Side chains at the interface of a thioesterase minibinder

An isoleucine on a loop stands out in this site on the target, a thioesterase from Bacilli: several nonpolar side chains of the 64-residue starting minibinder gather around it. All structures and outcomes here are computed rather than measured, so real binding may differ.

Target sequence: MNNENVIYLLCFPFGGGGASVYSEWNNNLSSKIEAVPIQLPGREREIGEDPFTDLNEAADHYAKMIGDEYVNRRIAFFGHCFLGSTLAFEVIKRLENVPQIKIEHLFASAAFCPSSIREYGIDINQEDEFIKKVEQLTGMKNEAFNIPELKELLMPTFKADFQMDIEYPVNNGIINIPISAIYADNDIFVSKDEVEKWKSHTSKDYELYQVEGEHMYLLQKADRALQIVEQSLLNNLEGSE

Starting binder: MLTPEERKNILEFLKRILKDLGLEDEADELFKDDFDGDSDDEFVRAVREAIELILEYRERKRRR

Predicted complex (target, then binder):
Amino acid sequence: MNNENVIYLLCFPFGGGGASVYSEWNNNLSSKIEAVPIQLPGREREIGEDPFTDLNEAADHYAKMIGDEYVNRRIAFFGHCFLGSTLAFEVIKRLENVPQIKIEHLFASAAFCPSSIREYGIDINQEDEFIKKVEQLTGMKNEAFNIPELKELLMPTFKADFQMDIEYPVNNGIINIPISAIYADNDIFVSKDEVEKWKSHTSKDYELYQVEGEHMYLLQKADRALQIVEQSLLNNLEGSE
Amino acid sequence: MLTPEERKNILEFLKRILKDLGLEDEADELFKDDFDGDSDDEFVRAVREAIELILEYRERKRRR
Repeated sequence: MNNENVIYLLCFPFGGGGASVYSEWNNNLSSKIEAVPIQLPGREREIGEDPFTDLNEAADHYAKMIGDEYVNRRIAFFGHCFLGSTLAFEVIKRLENVPQIKIEHLFASAAFCPSSIREYGIDINQEDEFIKKVEQLTGMKNEAFNIPELKELLMPTFKADFQMDIEYPVNNGIINIPISAIYADNDIFVSKDEVEKWKSHTSKDYELYQVEGEHMYLLQKADRALQIVEQSLLNNLEGSE
Repeated sequence: MLTPEERKNILEFLKRILKDLGLEDEADELFKDDFDGDSDDEFVRAVREAIELILEYRERKRRR
């Protein structure tokens, strides 16, 4: 396998989720692209680690890790929902001017952009209302919360993820990297118009794509998102030659 | 009261966590029954034992 020609797609999970969302992506991508699911602390294999509660601290951490590990590698970013997409955006801001780091693309899926004003009406300290509101907005449901002891185990990380979203300060920043934004046609939480605002966050090419499904479409059917990734990145490979 | 599908989903979720932590044998022992009877008490007890294993794992990691 020739690693010099591979683009590493760094994939950030949504709030309340983990790296396992992307676990099958390499089985369904061109061998010229390697998906690298990024795990956040406090869940799955990292359940022993304390979660981040500040998105900028998380971005500092991953920018350092990626800056150390991907020297002279071609990389791109994929994020789903606000947390995943904005964390990717903030990592890109930290790395895009580092000469040995070659960032080619940001894919922002079903996400408000970093400059959006997001007033969800969520109080993370009212746990039952919080869980119910997240389900109503996103369609994400976790039956483990029906067992009090399991809820107590999982809730700190769940709150931390949404704390990072809610407390993120509005950012009008612009990256010098192309952005492909993806909206789902039945997403009642993040509209096409909100996703299109990602255009204001790049000085380079911007494309808007539609997929079928609801806000959490990736959990059911990721094939259109994978096609969008391949179209955008494989053209970049050909163009860079 | 939990439906059979809810119990199945929670069981699969916990098995996956325990496997990720290297605790597959413990998961297999705790959940060797499928809990398809009317008694939620046995299922909840098994879930509590799984949670204790996860908490013990976290305590060991934090001491290092």

Each mutant is compared with the parent sequence, meaning the best design so far. Residues belong to the binder unless marked as the target's.

1. Problem: Is the D20Q, I51V mutant predicted to strengthen or weaken binding? Solution: Neither; predicted binding stays about the same, and neither swap is kept. In helix 1, Q20 retains the backbone hydrogen bond with target R45. In helix 3, the smaller V51 still rests against target E149 and L150, suggesting that valine is large enough here.

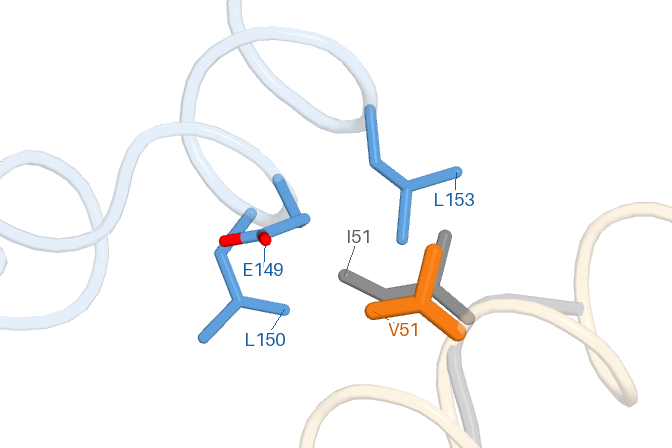
I51V, with the old side chain in gray, the new one in orange, and target E149, L150 and L153 in blue. These views use one predicted model apiece and draw its polar contacts as dashes; the description keeps to bonds found in a majority of the models.

2. Problem: Would R62Q likely compromise the binder's hold on the target? Solution: Yes, it likely would, so the parent sequence stays. R62 in helix 3 forms a salt bridge with target D50, which neutral glutamine only grazes. Losing that charge pair is the probable cost, although F13 also leaves target A144.

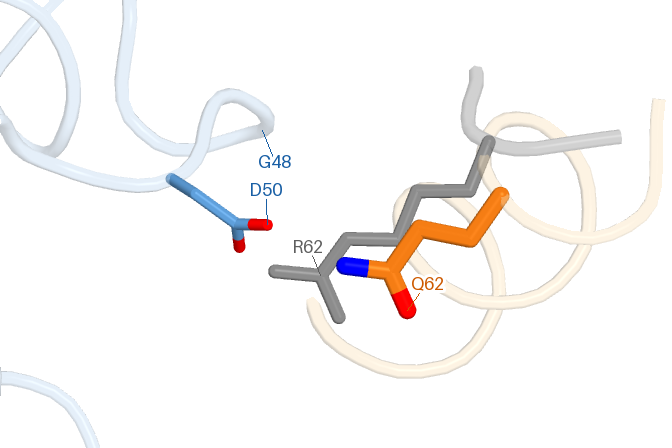
R62Q with target G48 and D50.

3. Problem: Any binding penalty from I17L? Solution: None; a bonus is predicted, and this mutant becomes the parent sequence. Neither side chain at this helix 1 position touches the target steadily, so direct contacts do not explain the gain. Leucine may adjust how the helix sits: F13, D20 and L21 gain contacts with target N142, S20 and E44, respectively, while some packing on target A144 and I147 is lost.

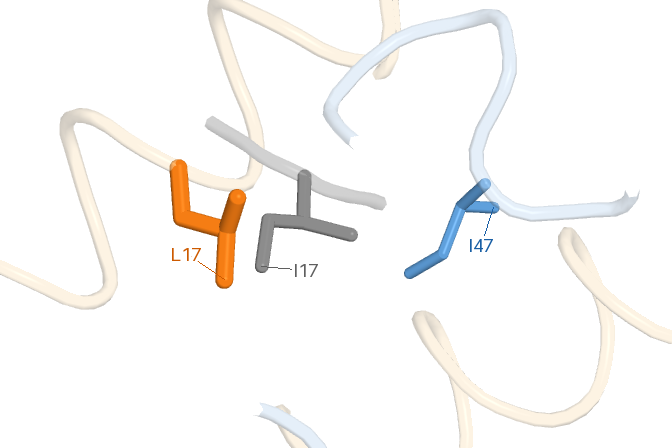
I17L with target I47.

4. Problem: Does L21D compromise binding? Solution: Yes, predicted binding is severely compromised, and the swap is dropped. L21 in helix 1 lies against target E44, whereas the mutant cannot be placed reliably on the target. Aspartate plausibly both removes nonpolar packing and repels that glutamate.

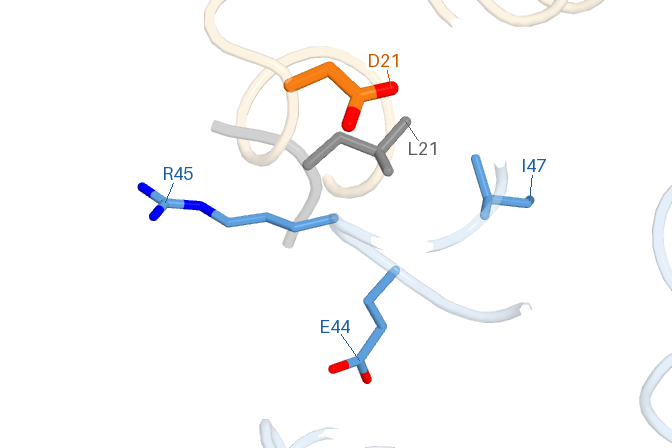
L21D with target E44, R45 and I47.

5. Problem: Is I10E predicted to strengthen or weaken binding? Solution: It is predicted to weaken it greatly and is not kept. I10 in helix 1 nestles against target E143 and I147. Glutamate still reaches target I147 and adds a hydrogen bond to target N146, but E6, N9 and position 10 all lose contacts with target E143. The new bond apparently cannot pay for placing an acid in a nonpolar spot beside another acid.

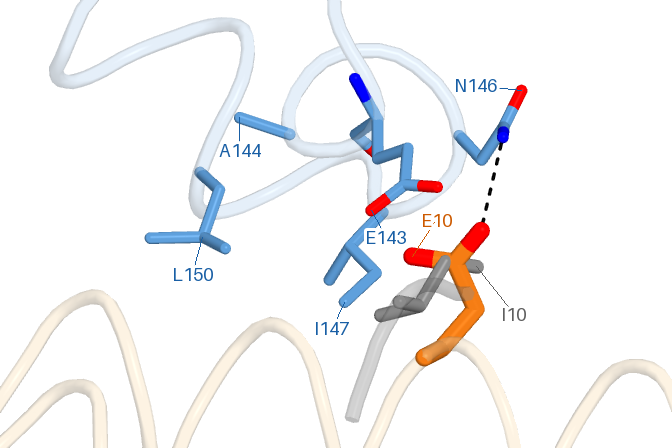
I10E with target E143, A144, N146, I147 and L150.

6. Problem: Would F13W with L14I likely compromise the binder's hold? Solution: Yes, the hold would probably loosen, so both are dropped. In helix 1, W13 keeps target A144 and L154 but loses target N142, while I14 still meets target L150. Elsewhere, D20 loses its hydrogen bond to target S20. The larger ring or the altered branching may disturb the fit, but their effects cannot be separated.

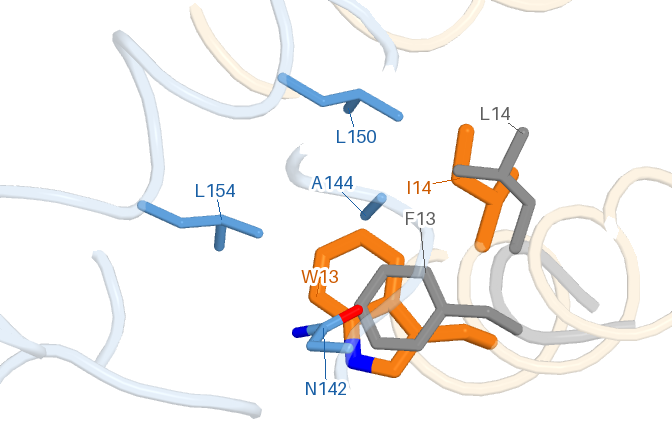
F13W and L14I with target N142, A144, L150 and L154.

7. Problem: Any binding penalty from E6D with K61I? Solution: Yes, a penalty is predicted, and the parent sequence stands. The shorter D6 in helix 1 stops packing against target E143 yet stays near its like charge. In helix 3, I61 settles on target G48, which lysine only brushed, but gives up a positive charge near an acidic loop. Either change could be responsible.

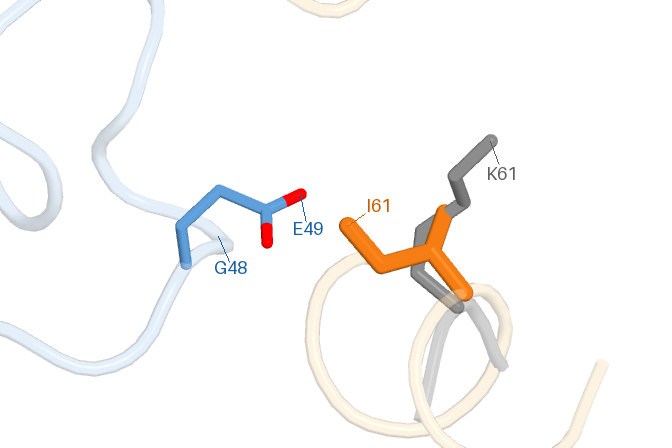
K61I with target G48 and E49, the old binder overlaid on the new pose.

8. Problem: Do R16I, F43L, I51L and Y57W together compromise binding? Solution: Yes, predicted binding falls sharply, and none is kept. Position 16 has no stable target contact either way. In helix 3, L51 adds target L153, but L43 loses the phenylalanine's contact with target I147. W57 touches target G48 in place of tyrosine's packing on target R45 and I47 and its hydrogen bond to the target R45 backbone. These losses may outweigh the additions.

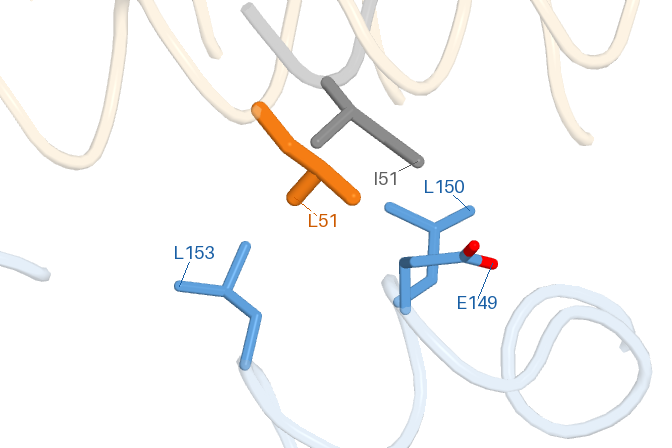
I51L with target E149, L150 and L153.

9. Problem: Is the E6S, Y57L, R58D, K61R mutant predicted to strengthen or weaken binding? Solution: It is predicted to weaken it greatly and is discarded. No dependable pose emerges, so the new contacts are unknown. In the parent sequence, E6 meets target E143, and Y57 and R58 both lean on target I47. Losing the ring or adding an acid near that acidic loop could hurt.

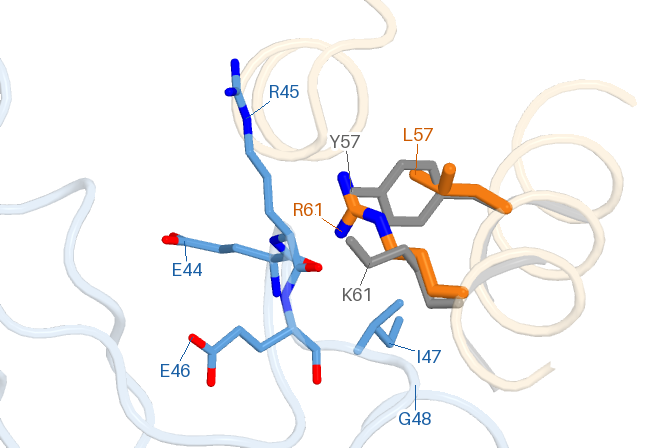
Y57L and K61R overlaid on the earlier design's pose, with target E44, R45, E46, I47 and G48.

10. Problem: Would E6D with F13Q likely compromise the binder's hold? Solution: Yes, probably by a lot, and neither is kept. F13 covers target N142, A144 and L154, whereas polar Q13 finds no lasting partner. The binder shifts, and positions 6, 9 and 10 come away from target E143. Loss of the aromatic ring is a plausible cause, though E6D may contribute.

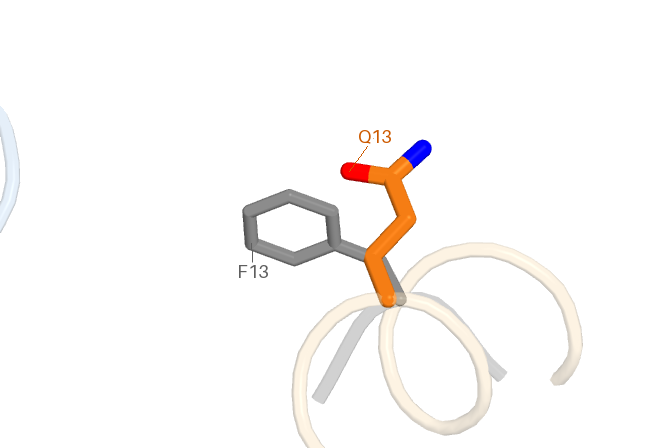
F13Q, the old binder overlaid on the new pose, with no target residue near enough to draw.

11. Problem: Any binding penalty from E5S, I10F, D20S and R58E? Solution: Yes, a large predicted penalty, so all are dropped. The mutant's placement is too uncertain to assign contacts. E5 has no steady contact to lose, but F10 may crowd target E143 and I147, D20S may forfeit the hydrogen bond to target S20, and R58E reverses a charge beside target I47.

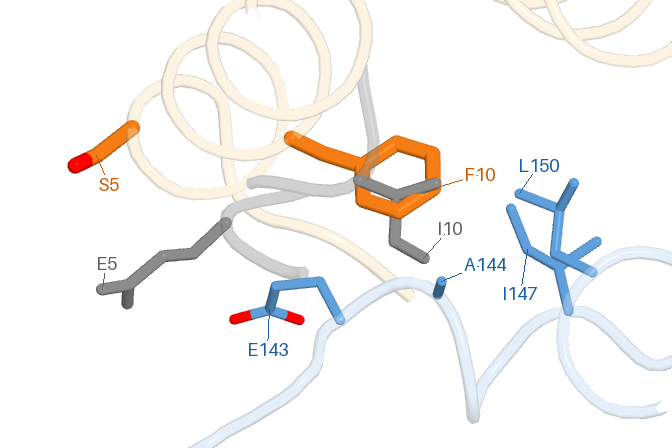
I10F and E5S with target E143, A144, I147 and L150.

12. Problem: Does E6D with L14M compromise binding? Solution: Yes, predicted binding is compromised, and the parent sequence stays. M14 touches target L150 as leucine does, but D6 scarcely reaches target E143, and other helix 1 contacts with target N142, S20 and E44 lapse. E6D is a recurring suspect, though it has not been tested alone.

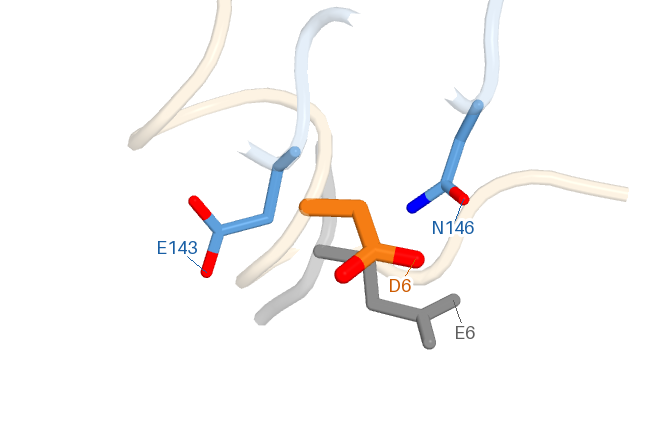
E6D with target E143 and N146.

13. Problem: Is the E5M, L14E, L55E, K61R mutant predicted to strengthen or weaken binding? Solution: It is predicted to weaken it greatly and is set aside. Positions 5, 55 and 61 have little or no target contact before or after. E14 still lies against target L150, so burying a charge on a nonpolar surface is a reasonable, unproven explanation.

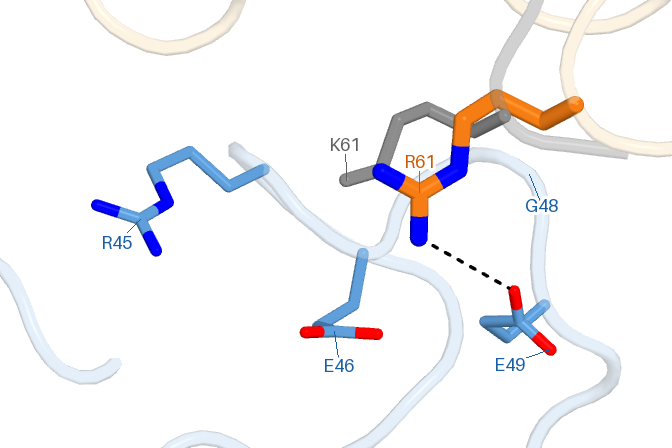
K61R with target R45, E46, G48 and E49.

14. Problem: Would V44M with R58K likely compromise the binder's hold? Solution: Unlikely; the hold is predicted to tighten, and both helix 3 swaps enter the parent sequence. The longer M44 reaches target I147, where valine has no steady contact. K58 keeps the positive charge and the contact with target I47, and adds target G48. Fuller coverage of target I147, which L2 also rejoins, may help, but neither swap can be credited alone.

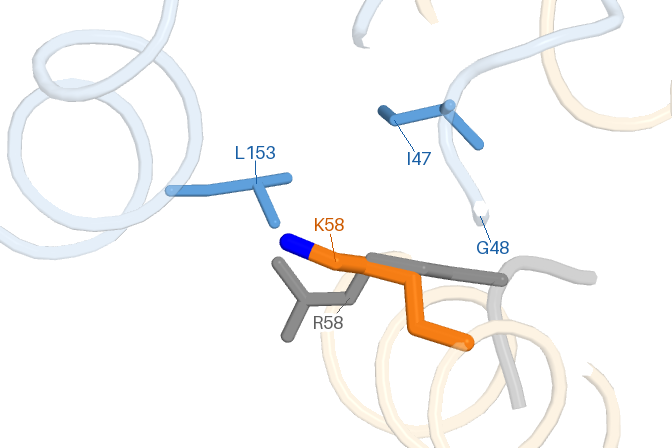
R58K with target I47, G48 and L153.

15. Problem: Any binding penalty from L21I, R48K, I51V and L55N? Solution: None; a bonus is predicted, and all are carried forward. K48 preserves the salt bridge with target E149 and now packs against it too, which may explain the gain. V51 retains target E149 and L150, position 55 still only skims target L153, and I21 touches target R45 and I47 more lightly than leucine does.

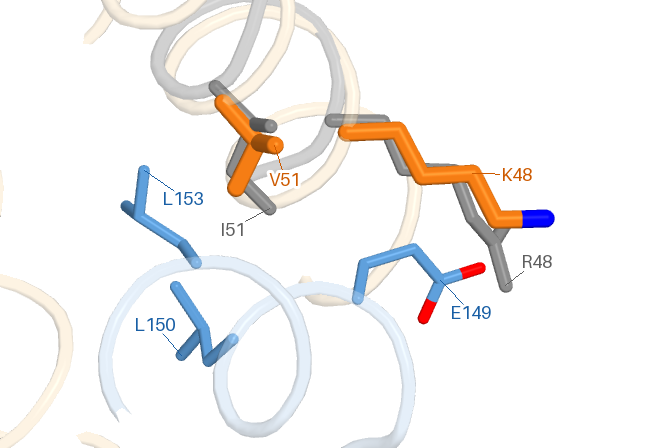
I51V and R48K with target E149, L150 and L153.

Mutant 15 is the best design overall, predicted to bind far better than the start. It carries I17L, L21I, V44M, R48K, I51V, L55N and R58K.

Final binder: MLTPEERKNILEFLKRLLKDIGLEDEADELFKDDFDGDSDDEFMRAVKEAVELINEYKERKRRR

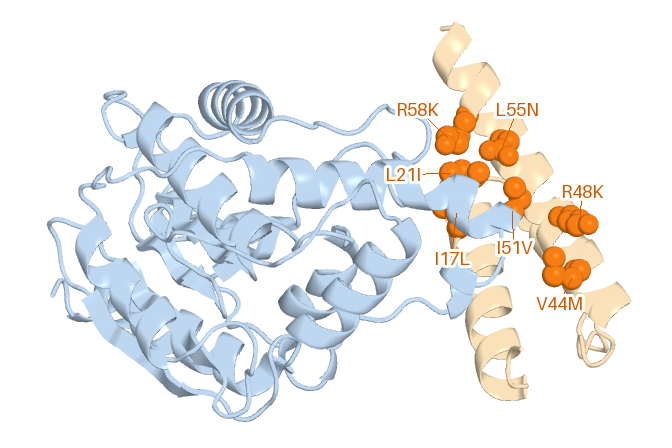
The final complex, with the target in pale blue, the binder in pale orange, and side chains that differ from the start as orange spheres.

The predictions favor a nonpolar center with positive charges at its edge. I10, F43 and M44 surround target I147; L14, V47 and V51 cover target L150; and F13 meets target L154. Aliphatic side chains appear to suit positions 10, 14 and 51, methionine 44, and phenylalanine 13 and 43. At a second patch, L17, I54, Y57 and K58 gather around target I47, with leucine preferred to isoleucine at 17. K48 and R62 supply positive partners for target E149 and D50.

The predictions disfavor glutamate at 10, aspartate at 21 and glutamine at 62, each tested alone. With less certainty, because the swaps come in groups, they also argue against acids at 14 or 58, shortening E6, and replacing the aromatic residues at 13, 43 and 57.